Mutating a nanobody against an archaeal glutaredoxin family protein

The target is a glutaredoxin family protein from a Candidatus Bathyarchaeota archaeon: METVIVDGTNTKNKVFLYTLSTCGWCKKLRELLSENSVRYEYMELDKATREDQLEAVEELKARKLPVAFPITVINDETVIQGFKKDELVGALGL

The starting nanobody, numbered sequentially rather than by an antibody scheme, is: QVQLVESGGGLVQVGGSLRLSCVVSGSNFSDASAGWYRQAPGKRREMVADIYIFGLIEYAGSVKGRFTISRDNAKKTSYLQMNNVKPEDTGVYYCRLERFGEYWGQGTQVTVSS

A model of the two together, with the target as the first chain:
Amino acid sequence: METVIVDGTNTKNKVFLYTLSTCGWCKKLRELLSENSVRYEYMELDKATREDQLEAVEELKARKLPVAFPITVINDETVIQGFKKDELVGALGL
Amino acid sequence: QVQLVESGGGLVQVGGSLRLSCVVSGSNFSDASAGWYRQAPGKRREMVADIYIFGLIEYAGSVKGRFTISRDNAKKTSYLQMNNVKPEDTGVYYCRLERFGEYWGQGTQVTVSS
Repeated sequence: METVIVDGTNTKNKVFLYTLSTCGWCKKLRELLSENSVRYEYMELDKATREDQLEAVEELKARKLPVAFPITVINDETVIQGFKKDELVGALGL
Repeated sequence: QVQLVESGGGLVQVGGSLRLSCVVSGSNFSDASAGWYRQAPGKRREMVADIYIFGLIEYAGSVKGRFTISRDNAKKTSYLQMNNVKPEDTGVYYCRLERFGEYWGQGTQVTVSS
């Protein structure tokens, strides 16, 4: 599985992002996290292997989420779809 | 407003071919995943094929090797090429679009006759 870890001093939450490499909103989301020193992991689905893409689609379907990006998963539990700055700030305690 | 209009349905002989089209009006076709679903009388609507925004394609096992989904972003159109059709392919075929919500067409009838 090709994921990238972006280190940071804020480790209060486990943060995982589903993204596309060409997605402007995904870039803005990552900028917000980096501005707040949040440690996070992300995947670029358009560059992932077919097997990883299928696994991600199955995960999203199991959570009853549309396959649309970005998607932020917090502590394996809370999901925020799209770049919703106020919602992200609130959920992450920023 | 997003609208999906299917066309190309009708009668087709067992073993024959048919091509369904779904023309999308409104915004952002190229930013959405597209799909084709079908419903036979008395059965649940089931996935036939999905083509995701990042290029992944999935087919129902019952249609693999016989059906092909494709899209033309310039024409805002998705296609389902149905080859070697069988009686069990009879049903109403719906196109589907997904971008932070889902949209459905009205459906087009496909009837496979012997």

All structures here are modelled, and every effect on binding is a computed judgement of the interface, not a measurement.

The first mutant changes the binder's isoleucine 53 to serine and isoleucine 57 to glutamate, both in CDR2. Ile53 rests against target Leu20 and Phe69, while residue 57 hydrogen-bonds through its backbone to target Arg50. In silico, the pair looks like a wash. Both new residues only graze those partners. The binder's Ser33 gains a hydrogen bond to the target's Val67 backbone as its Glu98 loses one, and some packing goes elsewhere. The starting design remains the parent sequence.

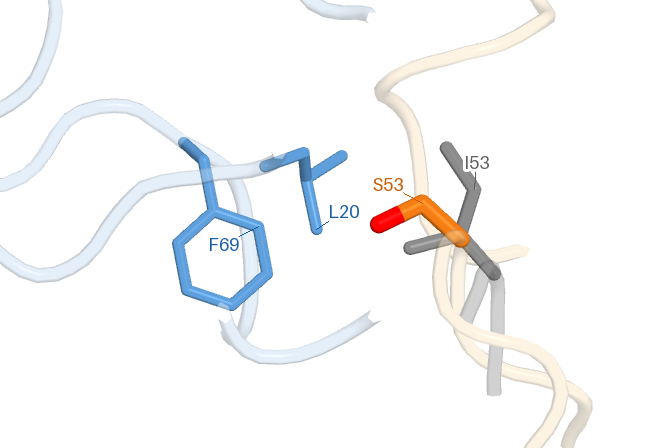
Isoleucine 53 to serine beside target Leu20 and Phe69, with the old side chain gray, the new one orange and target residues blue. Only one of the repeated predictions is pictured each time, with dashes for its possible hydrogen bonds; the text follows the consensus of the predictions, so the two can differ.

Next comes arginine 99 to asparagine, at a CDR3 position with no steady target contact. Predicted affinity improves, and this becomes the parent sequence. Asn99 merely brushes target Pro66 and Ala68, so the contacts explain little.

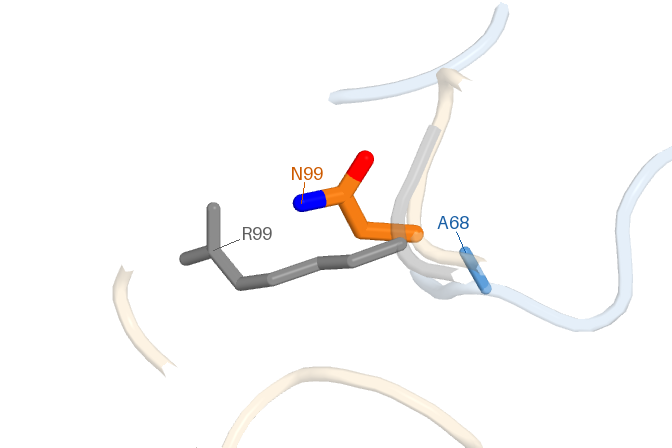
Arginine 99 to asparagine, with target Ala68.

Isoleucine 53 to serine returns, now with isoleucine 57 to aspartate and glycine 101 to glutamate. Here Ile53 lies against target Leu20 and Phe69, Ile57 skims target Arg50, and Gly101 in CDR3 has no partner. The modelled hold is tighter, and all three are kept. No new contact accounts for this, and the binder's Glu98 even loses its hydrogen bond. An acid near Arg50 may help, but its effect is not isolated.

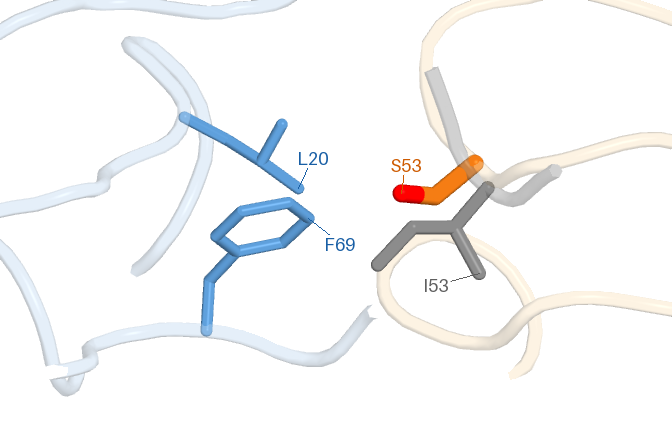
Isoleucine 53 to serine, with target Leu20 and Phe69.

Another mutant combines aspartate 31 to tryptophan, phenylalanine 54 to arginine and leucine 56 to tryptophan. Asp31 in CDR1 grazes target Leu20, Thr22 and Cys23. In CDR2, Phe54 nestles among target Leu20, Leu45, Asp46, Gln53, Val57, Val67 and Phe69, and Leu56 lies against target Arg50, Gln53 and Leu54. The binder is predicted to bind far less readily and cannot be placed reliably. Burying a charge in that largely hydrophobic pocket is a plausible cause, though either tryptophan could contribute.

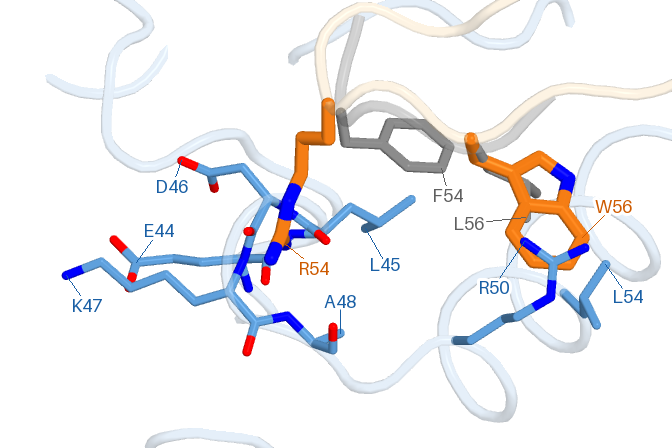
Phenylalanine 54 to arginine and leucine 56 to tryptophan, laid onto the earlier pose, with target Leu45, Asp46, Arg50, Leu54 and neighbours.

Serine 33 to asparagine is then paired with glutamate 58 to leucine. Ser33 in CDR1 hydrogen-bonds to the target's Val67 backbone, and Glu58 in CDR2 forms a salt bridge with target Lys61. The pair improves computed binding and is carried forward. Asn33 keeps the hydrogen bond, while Leu58 trades the salt bridge for packing against target Leu54. The binder's Asp57 gains a salt bridge and a backbone hydrogen bond to target Arg50, and its Glu98 regains the bond to target Val67. Leucine may seat CDR2 better, while removing an acid from the vicinity of the target's own Glu58, but the credit cannot be divided between the mutations.

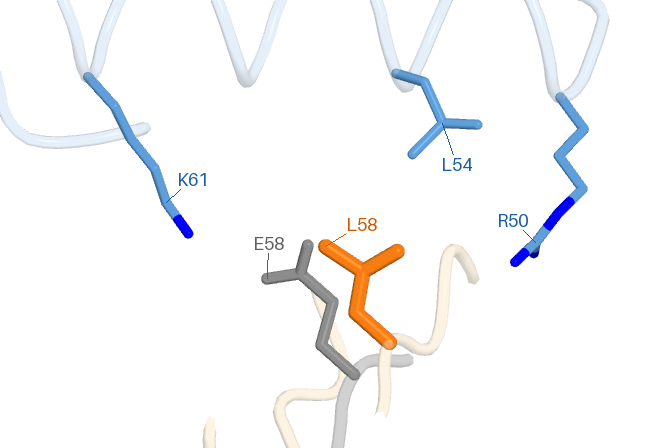
Glutamate 58 to leucine, with target Arg50, Leu54 and Lys61.

Now alanine 34 goes to proline and asparagine 99 to phenylalanine. Ala34 in CDR1 makes no steady contact, and Asn99 only brushes target Pro66 and Ala68. Computationally this looks like an upgrade, and both join the parent sequence. Phe99 settles against target Ala68, and the binder's Glu98 adds packing with target Val67. The ring probably covers more nonpolar surface, though Pro34, still out of contact, could help by stiffening its loop.

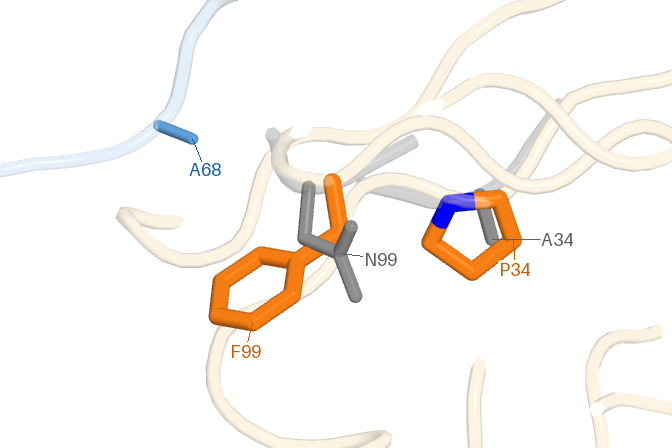
Asparagine 99 to phenylalanine and alanine 34 to proline, with target Ala68.

Leucine 58 to phenylalanine enlarges a side chain that leans on target Leu54. Predicted affinity is compromised. The ring still reaches Leu54, and the binder's Asp31 picks up target Leu20, but its Asp57 loses both links to target Arg50. The extra bulk seems to nudge the neighbouring residue out of place.

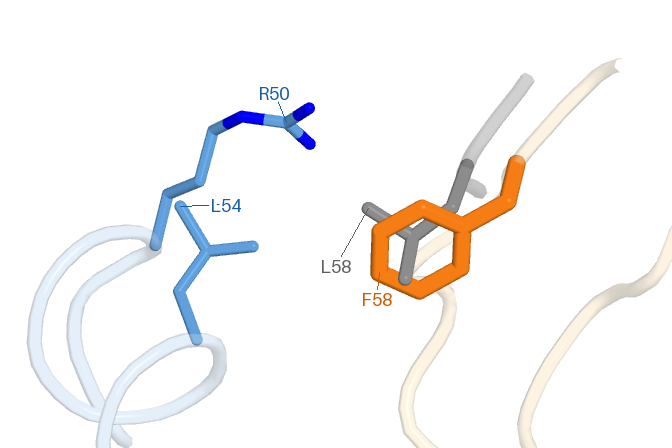
Leucine 58 to phenylalanine, with target Arg50 and Leu54.

Leucine 56 to glutamate puts an acid where the leucine meets target Arg50, Gln53 and Leu54. The modelled grip is much looser. Glu56 forms a salt bridge with Arg50, but the leucine's packing goes, the binder's Asp57 loses that arginine, and its Phe54 slips off target Leu20. The new ion pair apparently just replaces an existing one, at the cost of hydrophobic contact.

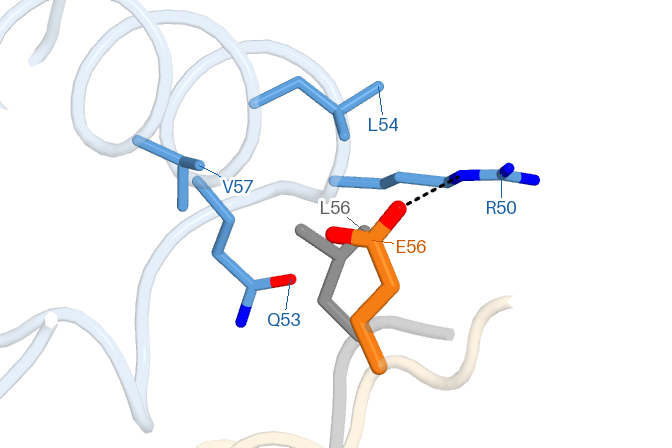
Leucine 56 to glutamate, with target Arg50, Gln53, Leu54 and Val57.

In CDR3, glutamate 98 to leucine comes with phenylalanine 99 to alanine. Glu98 contacts target Pro66 and Val67 and hydrogen-bonds to the latter's backbone, while Phe99 covers target Ala68. This mutant is expected to bind much less readily. Both replacements hardly reach the target loop. Leucine's side chain cannot hydrogen-bond and alanine is too short to stand in for a ring, so either loss could matter.

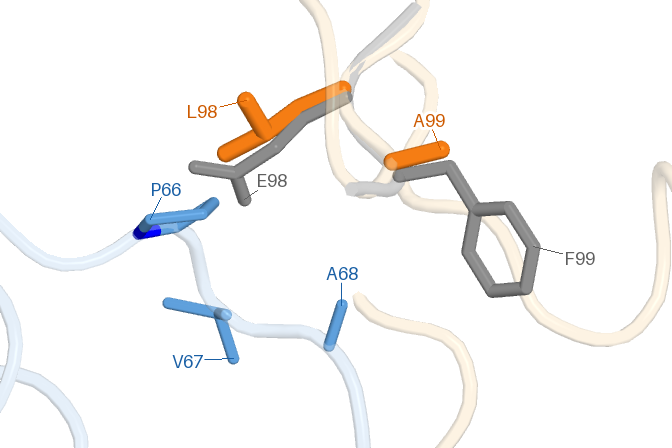
Glutamate 98 to leucine and phenylalanine 99 to alanine, with target Pro66, Val67 and Ala68.

Phenylalanine 54 to methionine and leucine 56 to valine alter the pocket residue and its neighbour on the target helix. Together they weaken predicted binding. Val56 keeps the leucine's partners. Met54 adds a backbone hydrogen bond to target Gln53 but gives up target Leu20, Asp46 and Val67, suggesting that a flexible chain fills the pocket less well than a ring.

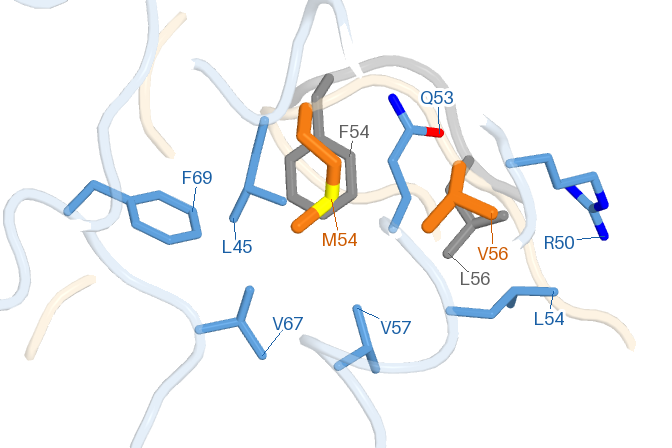
Phenylalanine 54 to methionine and leucine 56 to valine, with target Leu45, Arg50, Gln53, Leu54, Val57, Val67 and Phe69.

The same two side chains are then swapped, phenylalanine 54 to leucine in the pocket and leucine 56 to phenylalanine on the helix. In silico, this is a large downgrade. Leu54 of the binder retains only target Leu45, Gln53 and Phe69. Phe56 shifts from target Arg50 toward target Val57, and the binder's Asp57 loses its salt bridge. Composition is unchanged, so shape at each site seems to count for more than overall hydrophobicity.

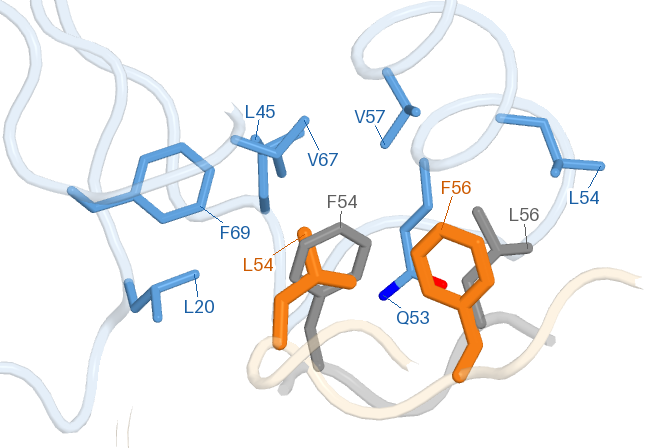
Phenylalanine 54 to leucine and leucine 56 to phenylalanine, with target Leu20, Leu45, Gln53, Leu54, Val57, Val67 and Phe69.

Phenylalanine 54 to tyrosine adds just a hydroxyl to the ring in the pocket. Computed affinity falls sharply. Tyr54 keeps every partner except target Val57, which hardly explains so large a drop. My guess is that the hydroxyl is buried with nothing to hydrogen-bond to.

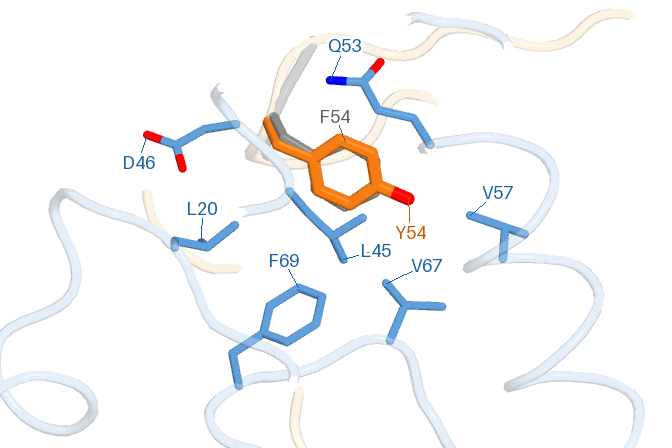
Phenylalanine 54 to tyrosine, with target Leu20, Leu45, Asp46, Gln53, Val57, Val67 and Phe69.

A CDR2 mutant combines tyrosine 52 to arginine, leucine 56 to serine and aspartate 57 to proline. Tyr52 lies against target Val57 and Val67 and hydrogen-bonds to target Lys61, while Leu56 and Asp57 both engage target Arg50. The predicted hold is far looser, with no trustworthy pose. Each change could hurt: arginine brings like charge toward Lys61, serine offers little to pack, and proline removes the acid and constrains the backbone.

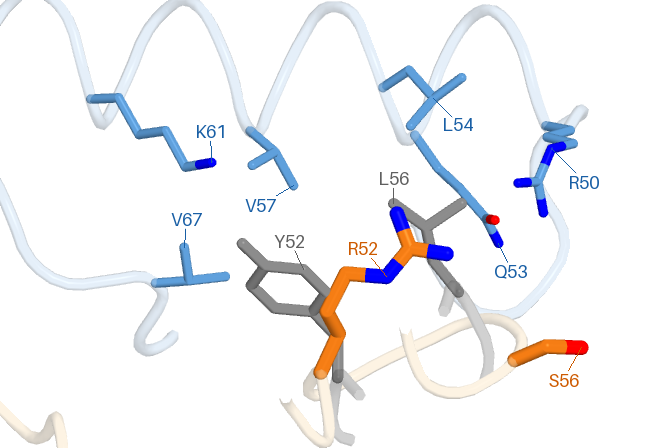
Tyrosine 52 to arginine and leucine 56 to serine, with target Arg50, Gln53, Leu54, Val57, Lys61 and Val67.

Next are phenylalanine 54 to tryptophan, glutamate 98 to tyrosine and phenylalanine 100 to leucine. Phe54 fills the pocket, Glu98 holds target Pro66 and Val67, and Phe100 spans target Ala68, Phe69, Gln81 and Gly82. The modelled binder engages less readily. Trp54 keeps most pocket contacts and hydrogen-bonds to target Gln53, whereas Tyr98 and Leu100 reach only target Pro66. The damage may therefore lie mainly in CDR3.

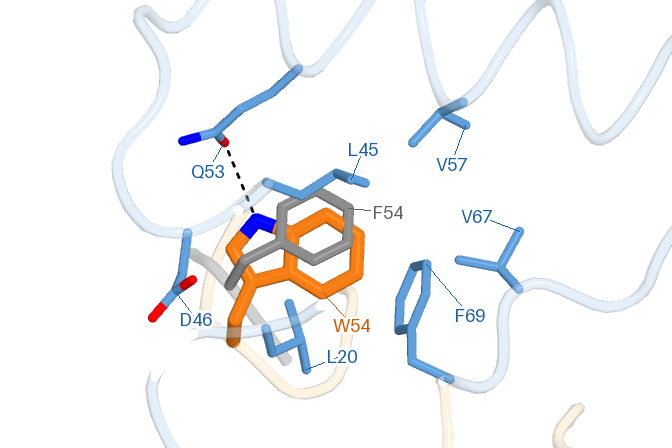
Phenylalanine 54 to tryptophan, with target Leu20, Leu45, Asp46, Gln53, Val57, Val67 and Phe69.

Leucine 56 to tyrosine and aspartate 57 to tyrosine replace both residues that engage target Arg50. They greatly weaken predicted binding. Tyr56 keeps target Arg50 and Leu54 but not Gln53, Tyr57 finds no steady partner, and the binder's Phe54 loses target Val67. Losing the salt bridge and crowding the helix probably both contribute.

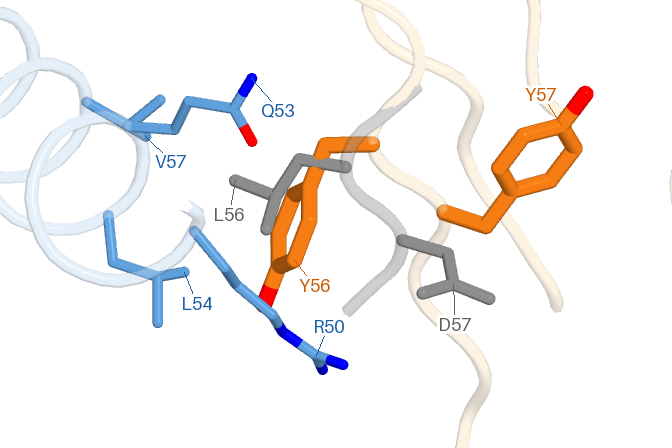
Leucine 56 to tyrosine and aspartate 57 to tyrosine, with target Arg50, Gln53, Leu54 and Val57.

Tyrosine 52 to leucine replaces the side chain touching target Val57, Val67 and Lys61. By computation, it is a downgrade. Leu52 reaches only Val57, and the binder's Phe54 and Glu98 lose packing with target Val57 and Val67 respectively. The ring may brace its neighbours as well as making its own contacts.

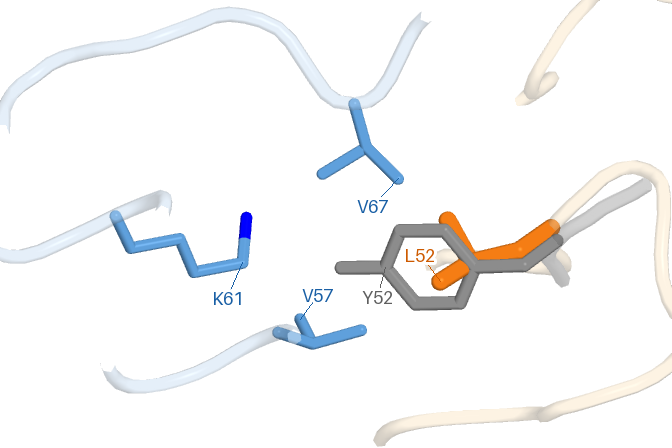
Tyrosine 52 to leucine, with target Val57, Lys61 and Val67.

Aspartate 50 to glutamine neutralises a CDR2 residue that grazes target Lys61. Predicted affinity is essentially unaltered, and the parent sequence stands. Gln50 makes no steady contact, and the binder's Tyr52 loses its hydrogen bond to Lys61. That bond seems dispensable, which points to packing as the tyrosine's main contribution.

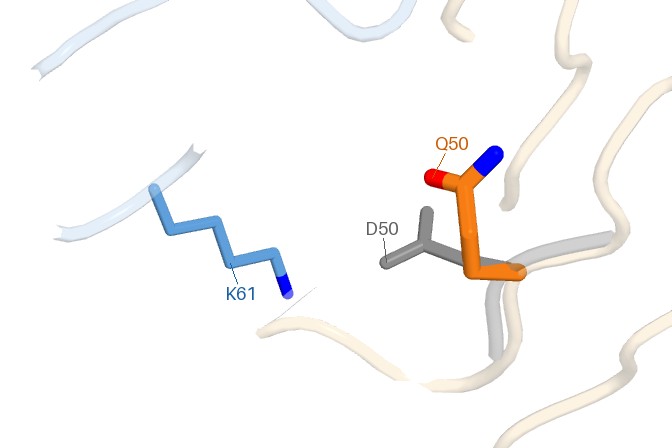
Aspartate 50 to glutamine, with target Lys61.

Leucine 56 to asparagine puts a polar group of similar size against target Arg50, Gln53 and Leu54. It leaves the modelled hold much looser. Asn56 hydrogen-bonds to Arg50 and Gln53, but contact with Leu54 disappears, as does the salt bridge from the binder's Asp57. As with glutamate, polar bonds appear to be poor compensation for the leucine's fit.

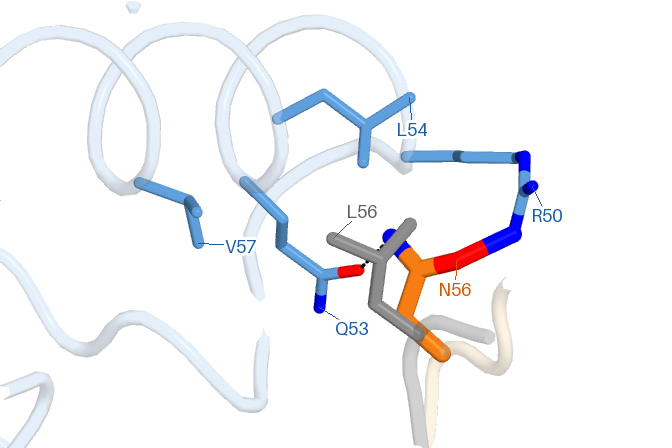
Leucine 56 to asparagine, with target Arg50, Gln53, Leu54 and Val57.

The best design is the parent sequence reached with alanine 34 to proline and asparagine 99 to phenylalanine. It differs from the start by Asn33, Pro34, Ser53, Asp57, Leu58, Phe99 and Glu101, and is predicted to bind far better, through a confidently modelled interface.

Its sequence is: QVQLVESGGGLVQVGGSLRLSCVVSGSNFSDANPGWYRQAPGKRREMVADIYSFGLDLYAGSVKGRFTISRDNAKKTSYLQMNNVKPEDTGVYYCRLEFFEEYWGQGTQVTVSS

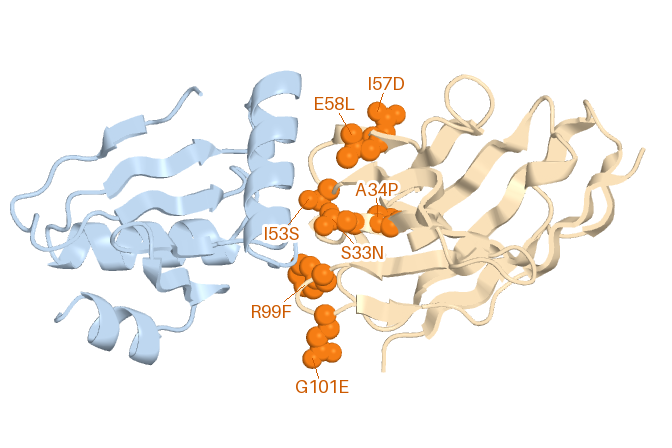
The final complex, with the target pale blue, the binder pale orange and side chains that differ from the start as orange spheres.

For this target, the predictions favor a CDR2 built around phenylalanine at binder position 54, filling the pocket lined by target Leu20, Leu45, Val57, Val67 and Phe69, with an aromatic ring alongside at 52. Along the target helix they favor leucines at binder positions 56 and 58, against target Leu54, and an aspartate between them for target Arg50. The target loop from Pro66 to Phe69 is best met by hydrogen bonds to its Val67 backbone from the binder's Asn33 and Glu98, and by phenylalanines at binder positions 99 and 100, though the evidence here comes from combined mutations.

The predictions argue against a hydroxyl on the binder's ring at 54, polar or charged side chains at 56, and a ring at 58. Less directly, they disfavor a charge or a smaller side chain at 54 and a ring at 56. Polar bonds to target Lys61 appear expendable, and new hydrogen bonds or salt bridges are not expected to repay lost hydrophobic packing at 56.